User: An arginine stands at one edge of the site, beside hydrophobic side chains flanked by lysines. The target is large ribosomal subunit protein eL38 from Neurospora crassa, and the design is a 79-residue minibinder.

Target: MPQEIGDIKKFIEICRRKDASAARIKKNKATQQIKFKVRCQKYLYTLVLKDSDKAEKLKASLPPSLTIADVAKRNKKQTA

Starting binder: SLLMRYERLKRELKRRAKRHYRRIAKSPALRRRIKIMAGLVIDDLVDSAMARALSPKRERRRILNEVKDFIRSVVRDNQ

Predicted starting complex, target first:
Amino acid sequence: MPQEIGDIKKFIEICRRKDASAARIKKNKATQQIKFKVRCQKYLYTLVLKDSDKAEKLKASLPPSLTIADVAKRNKKQTA
Amino acid sequence: SLLMRYERLKRELKRRAKRHYRRIAKSPALRRRIKIMAGLVIDDLVDSAMARALSPKRERRRILNEVKDFIRSVVRDNQ
Repeated sequence: MPQEIGDIKKFIEICRRKDASAARIKKNKATQQIKFKVRCQKYLYTLVLKDSDKAEKLKASLPPSLTIADVAKRNKKQTA
Repeated sequence: SLLMRYERLKRELKRRAKRHYRRIAKSPALRRRIKIMAGLVIDDLVDSAMARALSPKRERRRILNEVKDFIRSVVRDNQ
């Protein structure tokens, strides 16, 4: 089951875990929510932010060993 | 005003956090990362206290202790 995290401190601590392998960032344009998801061995942990400045700072603070994918860029691969 | 007291609390906590991590983290790159993370954590904890109308005076000690514990854990993971 997905695990939603309620604060930034806990999310950062999870991202530093040995079993944290990848992170994804997705912005929902309709709600202006920015979701950070980190894949661990057992769970997918999710943090939801509404402040883009906080989101950019959090992205910059994540461990360099953690692979980060921006889902919005991956969704823009189609050419008309 | 009460909003100004919470903003003053954020600044005070960031000053105290800086004194703490500069003492225990020697690398400039590590200090830079801790500065960003501690700032985010402090802002989030103080904003939560403000949203719950909790006293800045009483919350200062609790939040500082949480931030110091967080900083120590980050430094430990990077040695």

How do they meet?

Advisor: Every structure and outcome here is a model's prediction, untested by experiment. On binder helix 2, Leu40 lies against target Lys54, Lys57 and Leu58, while Asp44 hydrogen-bonds to the backbone of target Ile8. On helix 3, Phe70 covers target Lys9, Ile12 and Glu13, and Asp77 pairs with that arginine, Arg16. Each round is compared with the best design so far, the parent sequence.

User: True or false: L2R/R60A strengthens binding to the target.

Advisor: False; predicted binding is essentially unchanged. Neither binder position, on helices 1 and 3 respectively, keeps contact with the target before or after substitution, which probably explains the indifference. The parent sequence stays.

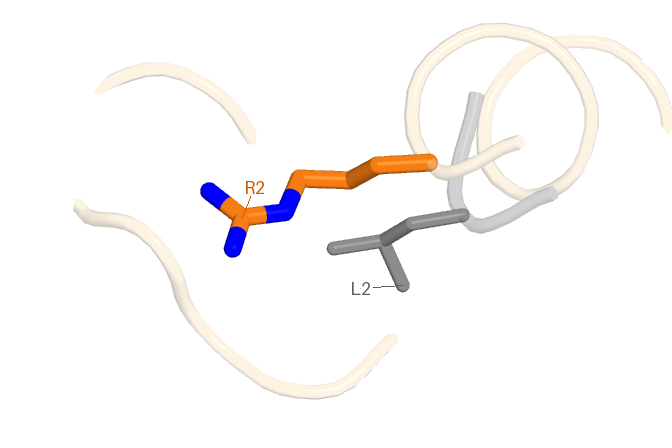
L2R, with the old side chain gray and the new one orange; target residues, blue in close-ups, are too distant to appear. These views use one predicted model apiece and draw its polar contacts as dashes; a bond that most other predictions lack is treated as absent in the text.

User: Does I36Q/L40Y disrupt the binder's association with the target?

Advisor: Yes, predicted association is severely disrupted, and the pair is dropped. In the parent sequence, Ile36 rests on target Lys57 and Ser61, next to Leu40. The variant cannot be placed reliably. Tyrosine may be too bulky or glutamine too polar, but their effects cannot be separated.

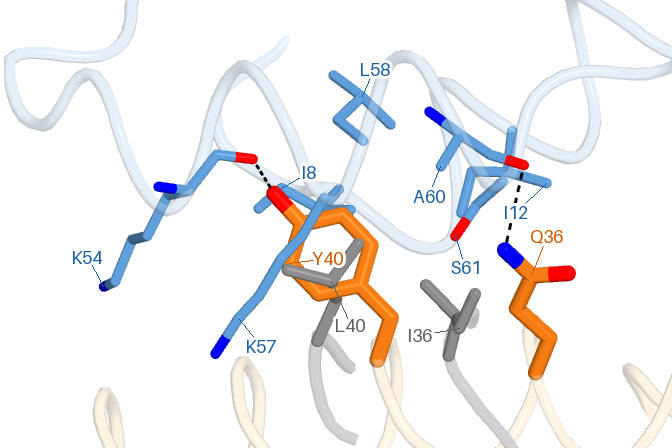
I36Q/L40Y with target Ile8, Ile12, Lys54, Lys57, Leu58 and Ser61.

User: Would A53N/R60L be preferred over the parent sequence for engaging the target?

Advisor: No; neither is predicted to bind better. Binder position 53, in a loop, and position 60 stay off the interface with either side chain, so the changed polarity has no obvious partner. Neither substitution is kept.

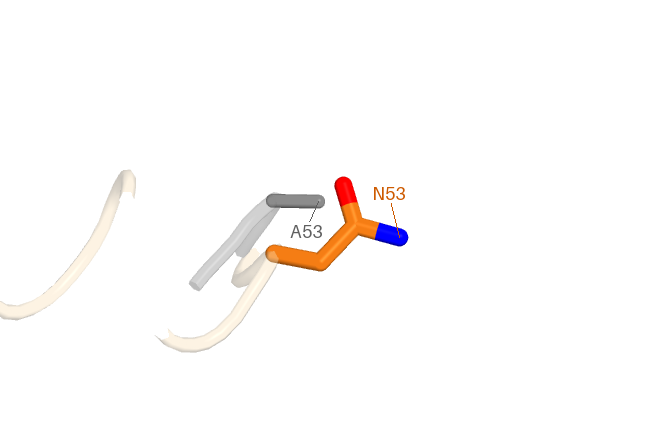
A53N, with no target residue near enough to draw.

User: Suppose M37N/L40K is introduced. What happens to binding?

Advisor: Predicted binding decreases sharply, so the parent sequence stands. Binder Met37 normally touches target Ile12, and Leu40 reaches target Leu58. With both made polar, no trustworthy arrangement emerges. Lost hydrophobic contact is a likely cause, and Lys40 might also repel the target's nearby lysines.

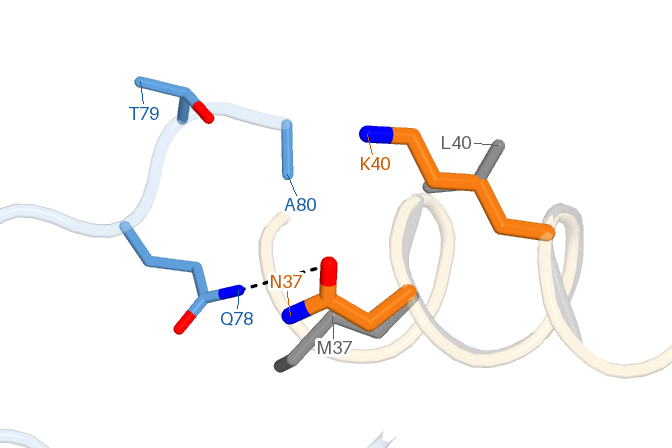
M37N/L40K, with the old binder overlaid on the new pose, near target Gln78, Thr79 and Ala80.

User: True or false: F70D strengthens binding.

Advisor: False; modelled binding gets far weaker, and this time a single substitution is responsible. The binder's Phe70 ring spans target Lys9, Ile12 and Glu13, whereas Asp70 yields no dependable complex. A short carboxylate presumably covers Ile12 poorly and may repel Glu13. Phe70 stays.

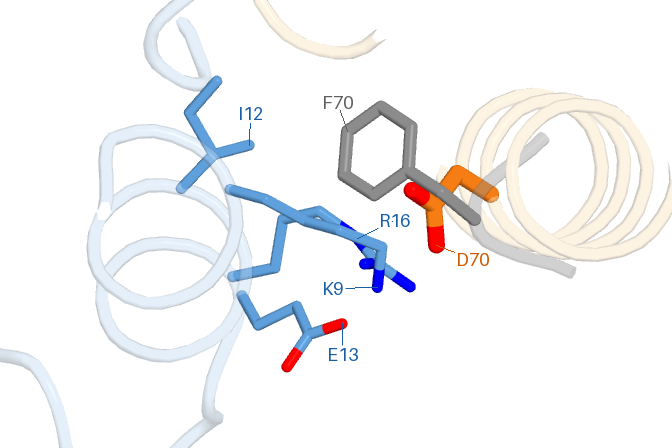
F70D with target Lys9, Ile12, Glu13 and Arg16.

User: Does L3S/E66I disrupt association?

Advisor: No, computed association is about the same. Binder position 3 is off the interface. On helix 3, Glu66 only grazes target Lys9, while Ile66 settles against it. However, binder Asp44 loses its hydrogen bond to target Ile8, and Asp47 its salt bridge to target Lys54. Gains and losses may cancel, and the pair is not retained.

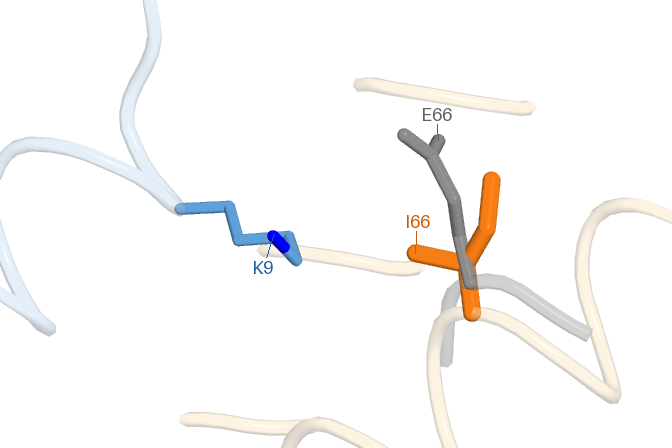
E66I beside target Lys9.

User: Would V41I/K57A be preferred over the parent sequence?

Advisor: Yes, it is predicted to bind slightly better, and it becomes the parent sequence. On helix 2, Val41 touches target Lys9; Ile41, one carbon larger, also reaches target Ile12, although binder Phe70 loses touch with Lys9. The binder's own position 57 makes no lasting contact either way. Added hydrophobic packing is a plausible reason, but the substitutions arrive together.

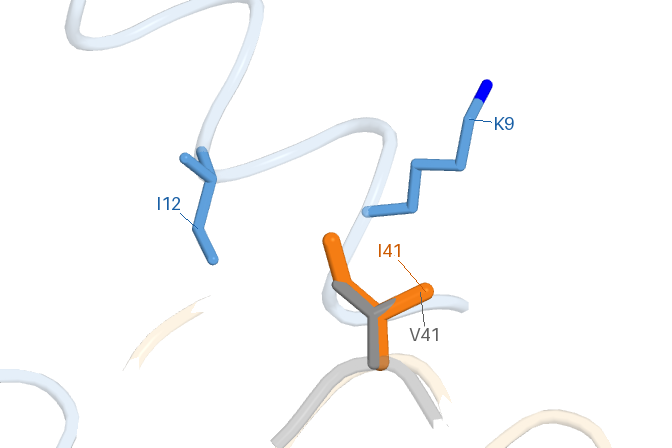
V41I with target Lys9 and Ile12.

User: What happens to binding with R61E/N78H?

Advisor: Predicted binding stays put, as does the parent sequence. Neither helix 3 position engages the target before or after. Elsewhere, binder Phe70 regains target Lys9 and binder Asp44 loses its backbone hydrogen bond, with no evident net effect.

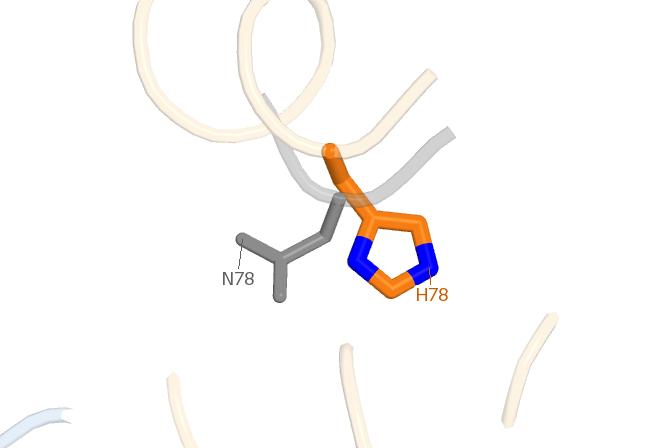
N78H, with no target residue in drawing range.

User: True or false: S48K strengthens binding.

Advisor: True, predicted binding improves. Ser48, on binder helix 2, has no stable partner. Lys48 hydrogen-bonds to the backbone of target Gly6 and forms a salt bridge with target Asp7. Its length and positive charge seem to suit this acidic loop in an otherwise largely basic site. S48K is carried forward.

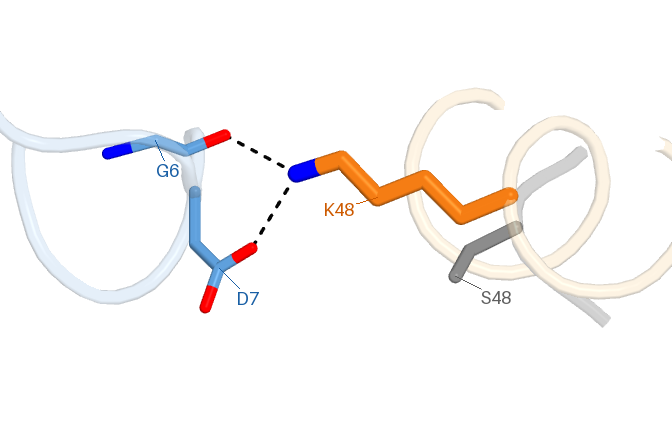
S48K with target Gly6 and Asp7.

User: Does I36K disrupt association?

Advisor: Yes, modelled association is weakened. Binder Ile36 sits against target Lys57 and Ser61, but Lys36 merely brushes Ala60 and Ser61, and binder Met37 lets go of target Ile12. A branched hydrophobic side chain probably fits beside the target's lysine better than another positive charge does. Ile36 stays.

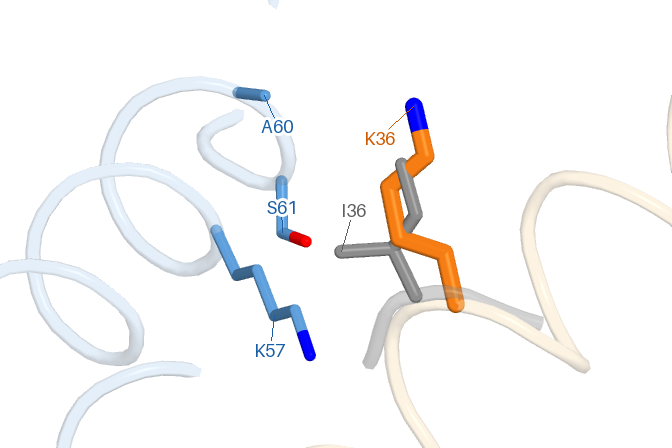
I36K with target Lys57, Ala60 and Ser61.

User: Would I41V/E66I be preferred over the parent sequence?

Advisor: No; neither is expected to bind better, so nothing is carried forward. Shortening binder Ile41 to valine gives up target Ile12, while Ile66 turns a glancing contact with target Lys9 into a closer one. One may offset the other, or both effects may simply be small.

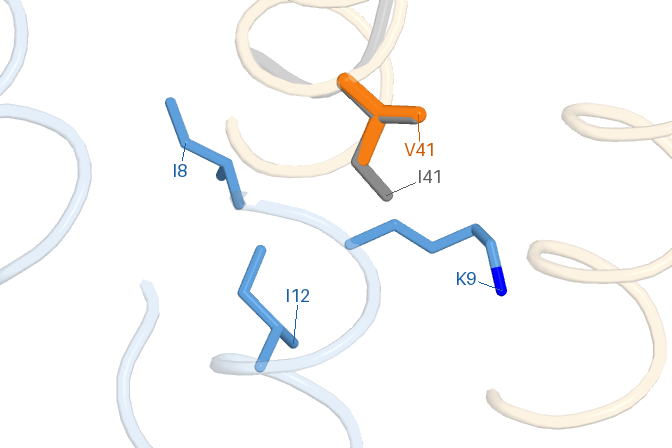
I41V with target Ile8, Lys9 and Ile12.

User: Suppose I41V/A57K goes in. What happens to binding?

Advisor: Predicted binding decreases, and the parent sequence holds. Binder Val41 again keeps target Lys9 but loses Ile12, while binder Lys57 finds no partner. A new hydrogen bond from binder Arg33 to the backbone of target Ser61 apparently fails to compensate. The lost packing may matter, but since I41V is tolerated alongside E66I, position 57 could contribute in a way the contacts do not explain.

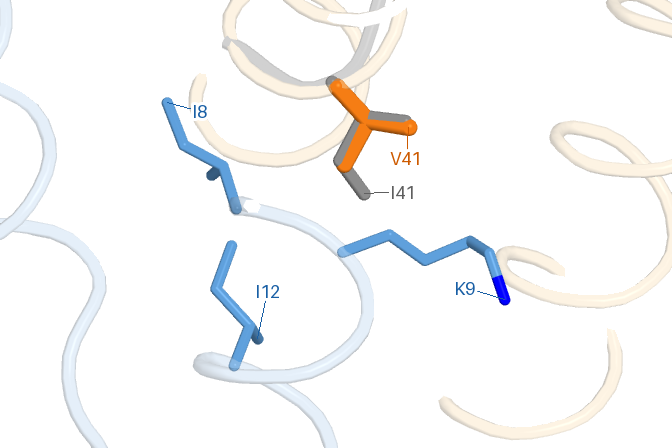
I41V beside target Ile8, Lys9 and Ile12.

User: True or false: E66K/V74E strengthens binding.

Advisor: False; computed binding gets slightly weaker. On helix 3, Val74 leans on target Arg16, and Glu74 replaces that packing with a salt bridge. Binder position 66 only skims target Lys9 with either charge, and Phe70 loses target Glu13. The new ion pair may not repay the lost packing, or Lys66 may be unwelcome near Lys9. Both are dropped.

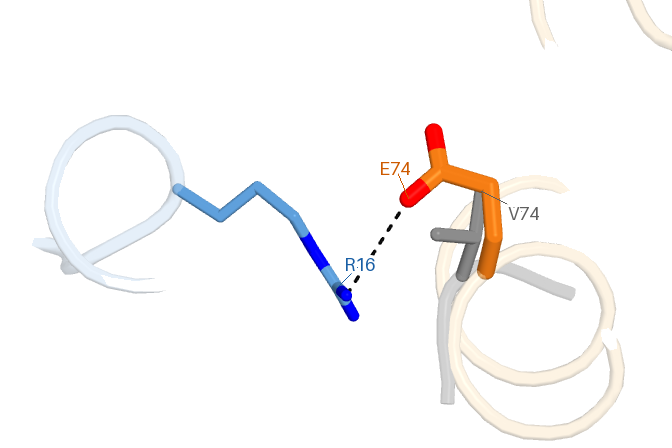
V74E beside target Arg16.

User: Does R33H/K68I disrupt association?

Advisor: No, predicted association is slightly promoted, and both substitutions join the parent sequence. On helix 2, Arg33 hardly meets target Ser61 and Pro63, whereas His33 nestles against Ser61 and hydrogen-bonds to its backbone. Binder position 68 stays out of contact. Binder Leu40 gains target Ile8 and Asp44 pairs with target Lys54, while Ile36 loses target Lys57 and Met37 loses target Ile12. A compact, mostly neutral ring may suit this basic surface, though its share is not isolated.

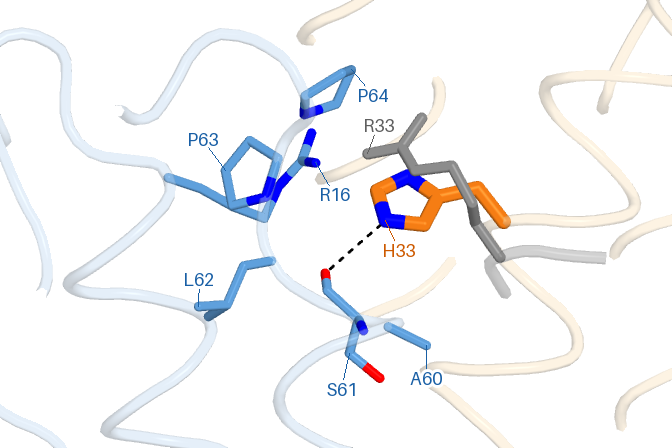
R33H with target Arg16, Ala60, Ser61, Leu62, Pro63 and Pro64.

User: Would K35A/A53H be preferred over the parent sequence?

Advisor: No; predicted binding is about equal. Binder positions 35, on helix 2, and 53, in the loop, have no persistent contact in either form. Binder Met37 recovers target Ile12 without apparent benefit, and the pair is left out.

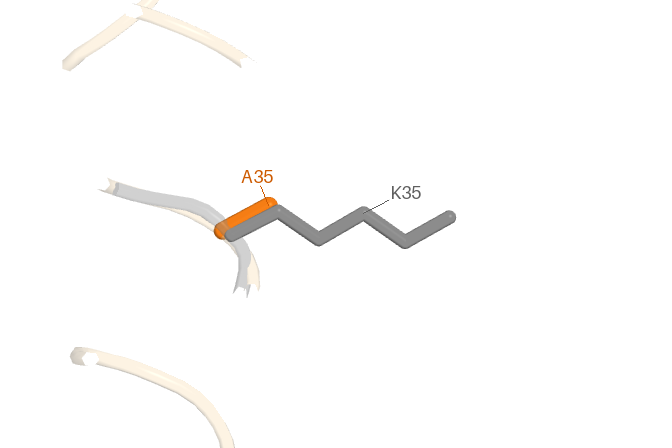
K35A, with no target residue close enough to show.

User: Which design is best overall?

Advisor: The one carrying R33H/V41I/S48K/K57A/K68I. It is predicted to bind far better than the starting design, with moderate confidence in the modelled interface.

Final binder: SLLMRYERLKRELKRRAKRHYRRIAKSPALRRHIKIMAGLIIDDLVDKAMARALSPARERRRILNEVIDFIRSVVRDNQ

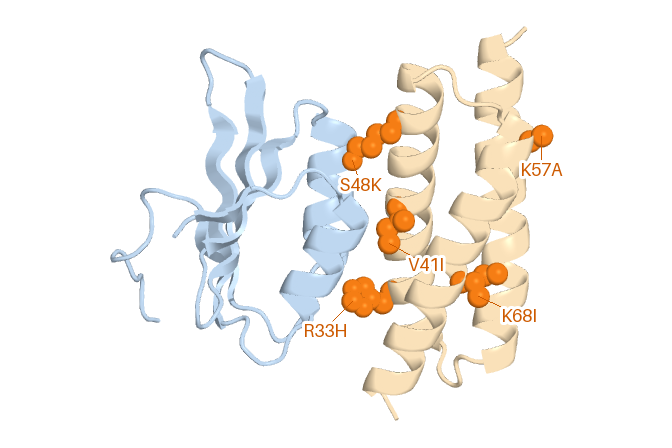
The final complex, with the target pale blue, the binder pale orange and side chains that differ from the start as orange spheres.

User: What does this target want from a binder?

Advisor: The predictions favor a hydrophobic centre on binder helices 2 and 3. Leu40 meets target Ile8, Lys54, Lys57 and Leu58; Ile41 and Phe70 cover target Lys9 and Ile12; and Ile36 and Met37 lie by target Ser61. Single substitutions support Phe70 and Ile36, while the evidence for the others comes from pairs.

Around that centre, they favor matched polar groups: a long, positive Lys48 and perhaps a compact His33, hydrogen-bonding to the target backbone at Gly6 and Ser61 respectively. The Lys48 salt bridge is absent from the final model. Binder Asp43, Asp44 and Asp47 pair with target Lys57 or Lys54, and Asp77 pairs with target Arg16 beside the nonpolar binder Val74, though no round varies these aspartates.

The predictions disfavor aspartate at binder position 70, lysine at 36, and polar replacements of Leu40 together with a hydrophobic neighbour. Trading packing for a salt bridge is no sure gain, and rounds that change only positions away from the interface leave predicted binding about where it is.